Reading the interface between a minibinder and RuvC

The target is the crossover junction endodeoxyribonuclease RuvC, from the bacterial candidate phyla: MIILGIDPGIGRTGYAFLQKTGSKIALLESGCITTMPGESEAKRLLEIKKDLDLLIKKWQPDRLCLERLFFTTNAKTAMSVSQARGIVLFSGAEHKLKIIELTPLQVKISATGYGKADKGQVQRMVAKLLNLKKIPKPDDAADAAAIAWAGVGRTLDQSQ

The starting design is a 77-residue minibinder: SLTEEGIRIFRRRYAQLSEDQQSYIDNRVQVVRVKVELGDPIDEDTFRNQLAEVVPEDSPDEIDELLWAMLAYARSQ

Folding the sequences together gives this model.
């Protein structure tokens, strides 16, 4: 079973592909899709879609995992993340992936067994869980790996 | 021994779970194993709550037994 975790953002979209074989989980690929701030939003979203489709075609994941949005105080950030997230969901649906949405708390607890873990603790735990020598870079890739880890064994809550 | 008994109980209970439940429990076991390796404390209430979600038909006593068995198994790994 191959699981794709996504940390969406119009300028930076983190991704990680994990493979579960029996009780073992390994990192296949992680990275970050970047877009240029001088380009139109439509062109940036198209670039995310194209890169994501190529990655999905390469690995043929069974599941797509991403965090639920929580509105903070920054409306521009929330709108930008929502646009990138919409493209990710569209690509996932087009490729018929099972979509799993997780809260930030679910990701922290899944990775660390502790709901008050900070981002560094989550990243270090995920690196150890995946038997990596270093935390994945950039941070967006590490966050995507944590999301993918948290998606293992989860069922689709309400989109089915 | 109590450790051997815990491992035996865990394997028996695990074999009765669905593939999705087994995959979820596998992740829990790996998190416990890594926390033990690092010398990090185990927040048993957090793991108990996660087990209660994955086996919602179990009684509190059955969840406590599964938790104890899972921790014994993970520490033996």
């Amino acid at each position: 079973m191959i699981i794709l975790g996504i940390d969406p953002g119009i300028g930076r979209t983190g991704y990680a592909f994990l493979q579960k074989t029996g009780s073992k989980i390994a990192l296949l690929e992680s990275g970050c899709i970047t877009t240029m701030p001088g380009e139109s939003e439509a062109k940036r979203l198209l670039e995310i879609k194209k890169d994501l489709d190529l990655l999905i075609k390469k690995w043929q994941p069974d599941r797509l995992c991403l965090e639920r949005l929580f509105f903070t105080t920054n409306a521009k950030t929330a709108m930008s993340v929502s646009q990138a997230r919409g493209i990710v969901l569209f690509s996932g649906a087009e490729h018929k992936l099972k979509i799993i949405e997780l809260t930030p708390l679910q990701v922290k607890i899944s990775a660390t067994g502790y709901g008050k873990a900070d981002k560094g603790q989550v990243q270090r735990m995920v690196a150890k869980l995946l038997n990596l020598k270093k935390i994945p870079k950039p941070d967006d890739a590490a966050d995507a790996a944590a999301i993918a880890w948290a998606g293992v064994g989860r069922t689709l809550d309400q989109s089915q | 021994s109590l450790t051997e008994e815990g491992i035996r109980i865990f394997r028996r209970r695990y074999a009765q779970l669905s593939e999705d439940q087994q995959s979820y429990i596998d992740n829990r076991v790996q998190v416990v194993r890594v926390k033990v390796e690092l010398g990090d404390p185990i927040d048993e209430d957090t793991f108990r709550n996660q087990l209660a979600e994955v086996v919602p038909e179990d009684s509190p006593d059955e969840i406590d037994e599964l938790l104890w068995a899972m921790l014994a198994y993970a520490r033996s790994q």

The binder's second helix runs across the target, from strand residues Lys20 and Arg63 to a largely nonpolar patch around Met125, Leu129 and Trp149. Its third helix rests near target Ile109 and Gly113. All structures and outcomes here are model predictions, untested by experiment. Each mutant is made from, and compared with, the best design so far, called the template.

What does S23D do in the second helix? It is predicted to bind better and becomes the template. Binder Ser23 only rests against target Lys20, whereas Asp23 adds a salt bridge, and binder Asp26 now packs against the same lysine. Pairing opposite charges probably accounts for the gain.

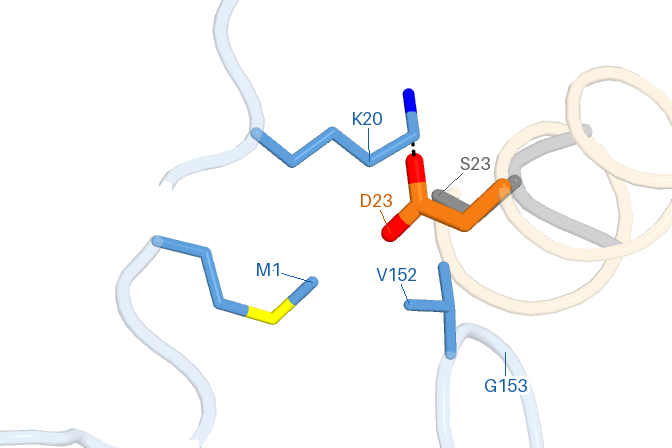
S23D beside target Lys20 and Val152, with the old side chain gray, the new one orange and target residues blue. Dashes in these pictures mark polar contacts in a single prediction; the text goes by what most predictions agree on, which may be fewer bonds.

How does T46A fare in the third helix? Predicted affinity is lower, so the template stays. Binder Thr46 sits against target Gly113, while the smaller alanine only grazes Gly113 and Ile109. Binder Asp26 also loses its packing with target Lys20. In this template, the cost may come from a looser fit.

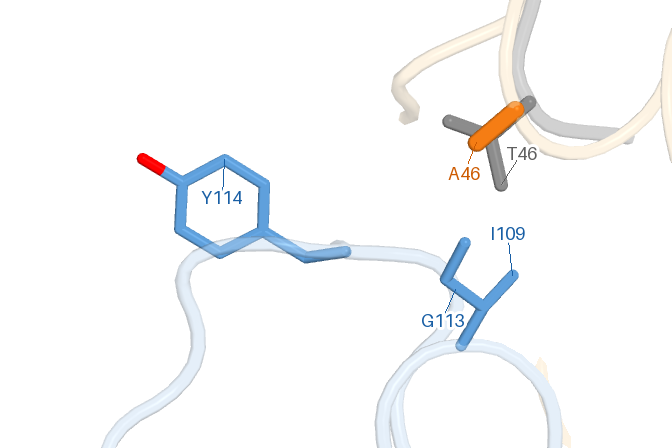
T46A near target Ile109, Gly113 and Tyr114.

What if D23F puts an aromatic ring in the second helix? The modelled interaction gets weaker. Phenylalanine spreads over target Lys20, Ser23, Ile25 and Val152 but cannot form a salt bridge. Binder Asp20 also loses its bridge to target Arg63, and binder Tyr24 leaves target Gly153 and Arg154. The broader packing, even with new contacts at target Ile109, apparently cannot repay these losses.

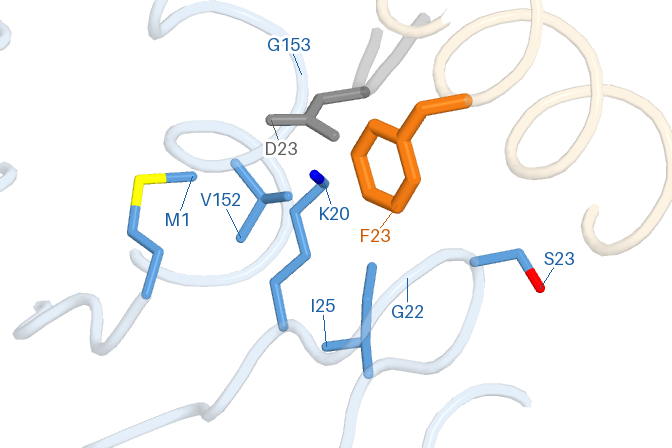
D23F among target Lys20, Ser23, Ile25 and Val152.

What follows from V34L, farther along that helix? This mutant is far less likely to bind, by the model. Binder Val34 nestles against target Met125, Lys128 and Leu129, and with leucine the binder cannot be placed reliably. Leucine is also nonpolar, but it is longer and branches differently, which suggests that shape matters here.

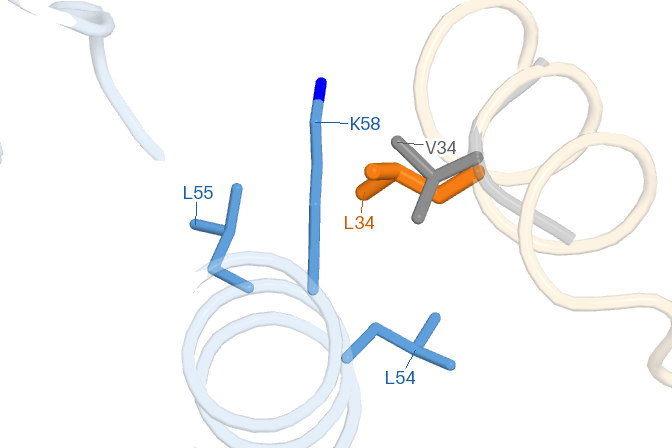
V34L with the old binder laid onto the new pose, near target Leu54, Leu55 and Lys58.

How do Q22R, D23T and Y24W act together in the second helix? They bring a large predicted loss. Binder position 22 has no lasting contact before or after. Thr23 touches target Lys20 and Val152 without the salt bridge, and Trp24 only skims target Gly153, where tyrosine lay against both Gly153 and Arg154. Binder Asp20 loses its bridge too. Lost charge pairing is a plausible cause, though no change is isolated.

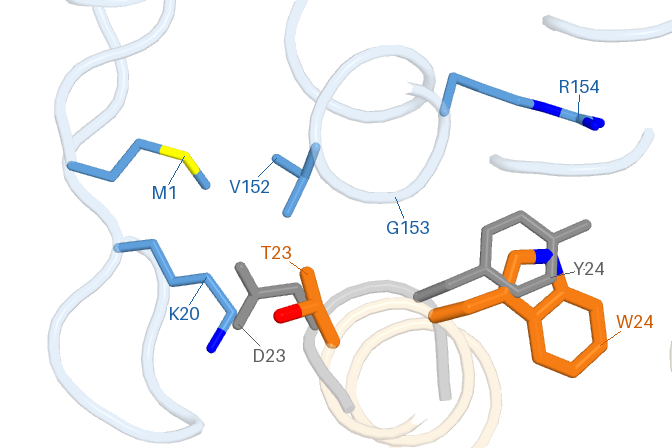
D23T and Y24W beside target Lys20, Val152, Gly153 and Arg154.

And D20E, D23E and N27G, on the same helix? The mutant is predicted to bind worse. In the template, the two aspartates pair with target Arg63 and Lys20, while binder Asn27 hydrogen-bonds to the backbone of target Trp149. Now Glu20 meets target Pro37, Glu23 pairs with target Arg12, and Gly27 brushes target Thr34. The helix is modelled on a different surface, perhaps because its original anchors are disturbed together.

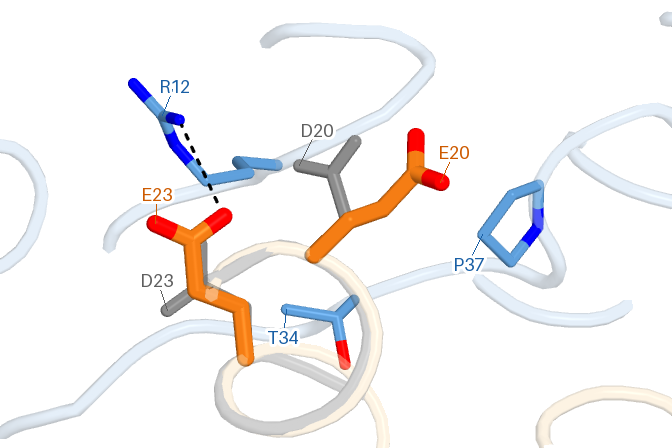
D23E and D20E with the old binder laid onto the new pose, near target Arg12, Thr34 and Pro37.

What happens with D20K in the second helix and D43N in a loop? Predicted affinity is much lower. The new lysine cannot pair with target Arg63 and makes only glancing contact with target Gly153, Thr155 and Leu156. Binder position 43 stays at the fringe of target Gly113 and Tyr114. Charge reversal beside an arginine seems the likelier cause, although the changes come together.

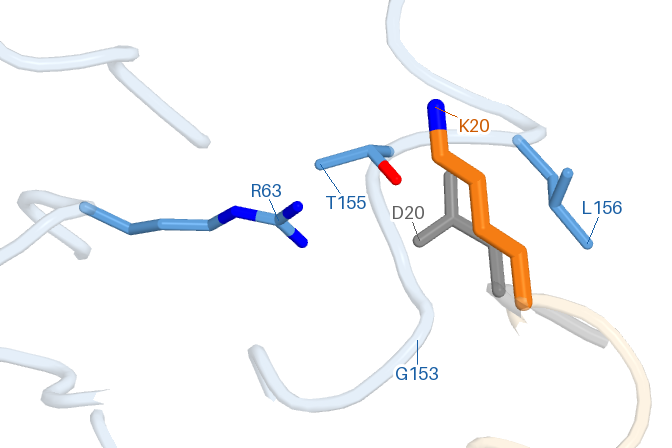
D20K near target Arg63, Gly153, Thr155 and Leu156.

What does Q50Y bring to the third helix? The result is a predicted loss. Tyrosine keeps glutamine's contact with target Ile109 and adds hydrogen bonds to the backbone of Ile109 and Ser110. However, binder Val31 loses its packing with target Ala111, as does binder Asp26 with target Lys20. Accommodating the ring may unsettle the neighbouring helix.

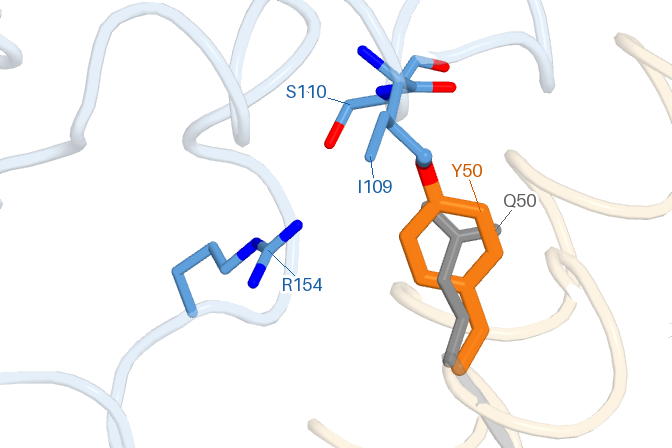
Q50Y beside target Ile109, Ser110 and Arg154.

Where do L2E in the first helix and Y24M in the second lead? The modelled interaction gets stronger, and both changes enter the template. Binder position 2 has no stable contact in either form. Met24 keeps tyrosine's packing with target Gly153 but not with Arg154, and binder Asp26 no longer packs against target Lys20. These contacts do not explain the gain, and neither change can claim it alone.

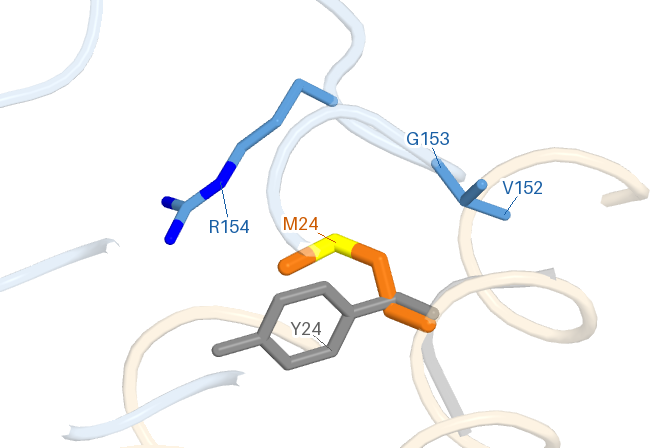
Y24M beside target Val152, Gly153 and Arg154.

What about D20F and E37A in the second helix, with D43E in the loop? This mutant is predicted to bind much worse. Phe20 trades the salt bridge with target Arg63 for contact with target Thr155. Ala37 gives up a faint touch on target Lys128, while Glu43 settles against target Tyr114. Removing acids near basic target residues may outweigh the added packing.

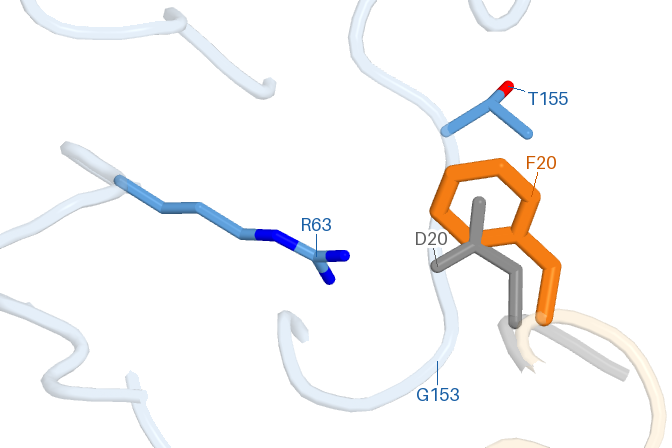
D20F near target Arg63, Gly153 and Thr155.

How does the second helix respond to V34N? Binding becomes far less likely, by the model, and no dependable arrangement of the complex emerges. Asparagine is close to valine in size but polar. It is probably a poor partner for target Met125, Leu129 and the hydrocarbon stem of Lys128, which offer its amide little to bond with.

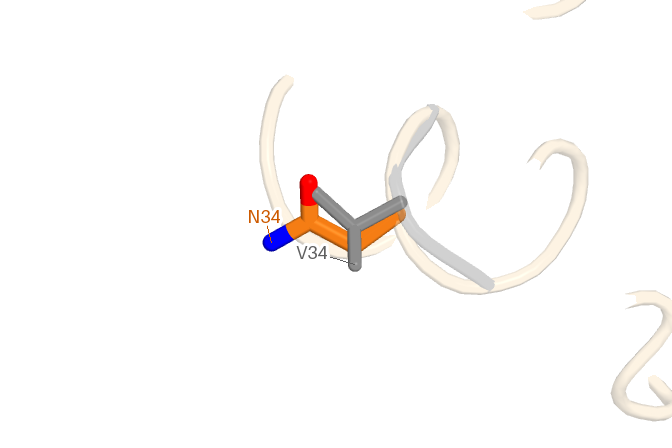
V34N with the old binder laid onto the new pose and no target residue close enough to draw.

What comes of combining D20Y, V31L and Q50I across the second and third helices? There is a large predicted loss. In the template, these positions hold target Arg63, the Thr112, Leu129 and Trp149 patch, and Ile109, respectively. The mutant's placement is too uncertain to read contacts from. A missing charge and crowding at binder position 31 are both possible causes.

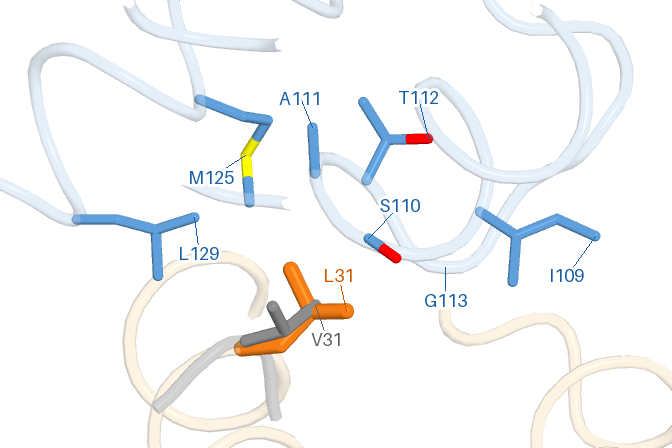
V31L among target Ala111, Thr112, Met125 and Leu129.

What do Q22R and R28A in the second helix do alongside T46A in the third? Predicted affinity is much higher, and all three join the template. Arg22 makes no lasting contact, and Ala28 gives up arginine's hydrogen bonds and packing with target Ser110. Ala46 lies against target Ile109, where threonine met Gly113. Binder Glu53 gains a hydrogen bond to target Gln106, and binder Asp20 reaches target Gly153. Since T46A alone was a predicted loss, removing the bulky Arg28 may let the helices settle differently, but no mutant tests that separately.

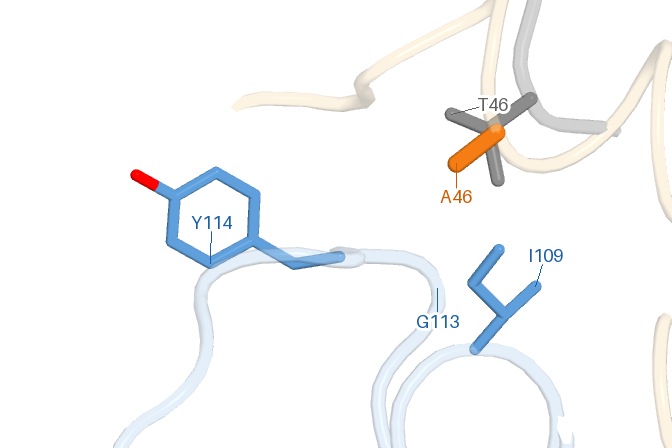
T46A beside target Ile109, Gly113 and Tyr114.

What if A46Y then places a ring at that third-helix position? The modelled interaction weakens. Tyrosine keeps alanine's contact with target Ile109 and extends along the target loop of Gly113, Tyr114 and Gly115, while binder Asp23 gains target Val152. The contacts give no clear reason for the loss, a reminder that touching more surface need not help.

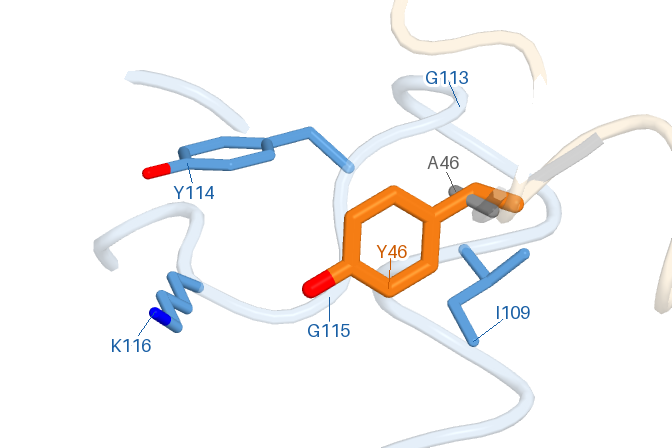
A46Y beside target Ile109, Gly113, Tyr114 and Gly115.

How does Q50L fare, one turn along the helix? It is predicted to bind better and is carried into the template. Glutamine leans on target Ile109, whereas leucine only brushes Ile109, Ser110 and Arg154, so added packing is not the explanation. Possibly a modest nonpolar side chain is easier to shield from water here than an amide.

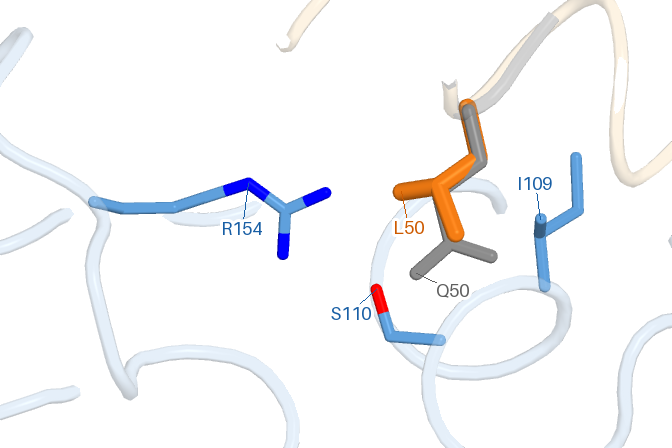
Q50L near target Ile109, Ser110 and Arg154.

What happens when V34L in the second helix is paired with E53I in the third? The modelled interaction gets much weaker. Leu34 this time keeps valine's partners, target Met125, Lys128 and Leu129, but packing is lost between binder Gln30 and target Trp149, and between binder Lys35 and target Met125. Ile53 cannot make glutamate's hydrogen bond to target Gln106 or its salt bridge with target Arg154. Either change could contribute.

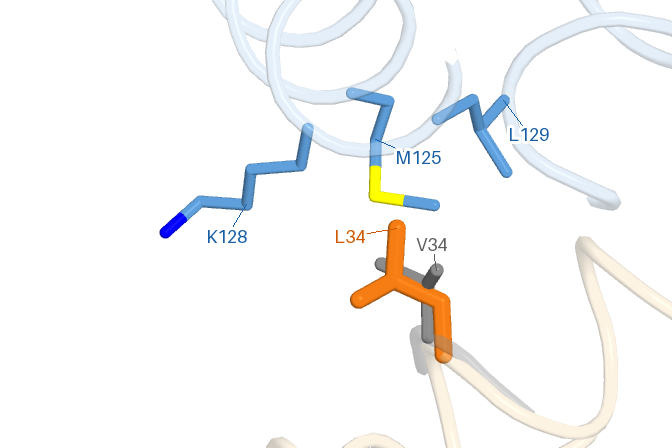
V34L against target Met125, Lys128 and Leu129.

What is the effect of A46G in the third helix? Predicted affinity is about the same, and the template keeps alanine. Glycine only skims target Ile109 and Gly113, where alanine rested on Ile109, and binder Gln30 loses its packing with target Trp149. The alanine methyl group seems to contribute little overall.

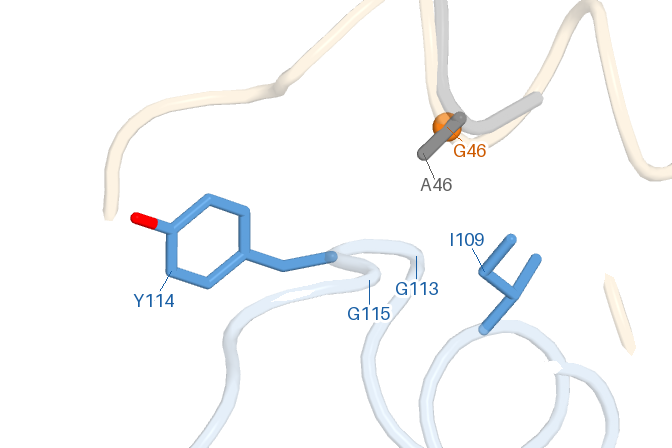
A46G near target Ile109, Gly113, Tyr114 and Gly115.

What do M24Q, V31M and K35D do to the second helix? The mutant is far less likely to bind, by the model, and has no trustworthy placement. In the template, Met24 covers target Gly153 and Arg154, Val31 fills the nonpolar patch, and Lys35 hydrogen-bonds to the backbone of target Thr112 while lying along target Met125. A longer residue at 31 or a short acid at 35 could spoil that fit, but the three effects cannot be separated.

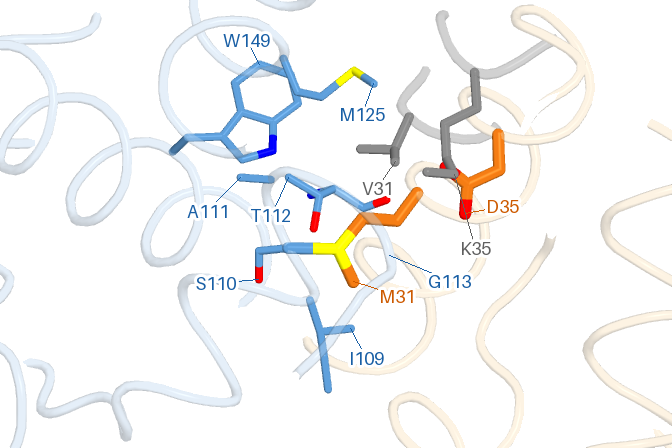
V31M and K35D among target Ala111, Thr112, Met125 and Trp149.

The best design overall carries L2E, Q22R, S23D, Y24M, R28A, T46A and Q50L. Its interface is modelled with confidence, and it is predicted to bind far better than the start.

Its sequence is: SETEEGIRIFRRRYAQLSEDQRDMIDNAVQVVRVKVELGDPIDEDAFRNLLAEVVPEDSPDEIDELLWAMLAYARSQ

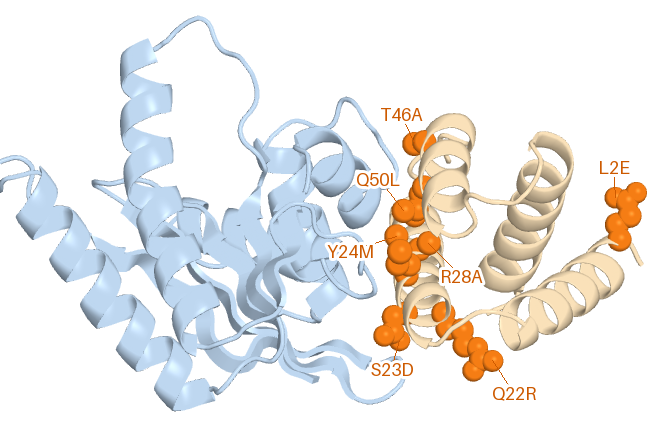
The whole final complex, with the target pale blue, the binder pale orange and side chains that differ from the start as orange spheres.

Against this target, the predictions favor a second helix with short acids at one end and compact nonpolar residues toward the other. Binder Asp20 pairs with target Arg63, and binder Asp23 and Asp26 pair with target Lys20. Binder Val31 and Val34 fit the patch around target Leu129, flanked by binder Asn27 and Lys35, which hydrogen-bond to the target backbone. The evidence is most direct for Asp23 and Val34, where single changes are compared.

On the binder's third helix, the predictions favor a small residue at 46 in the final setting, leucine at 50, and glutamate at 53 to reach target Gln106 and Arg154. Methionine at binder position 24 and alanine at 28 are favored as parts of combinations. The predictions argue against removing the interface acids, lengthening Val34 or making it polar, and placing aromatic rings at 23, 46 or 50, even when those rings add contacts.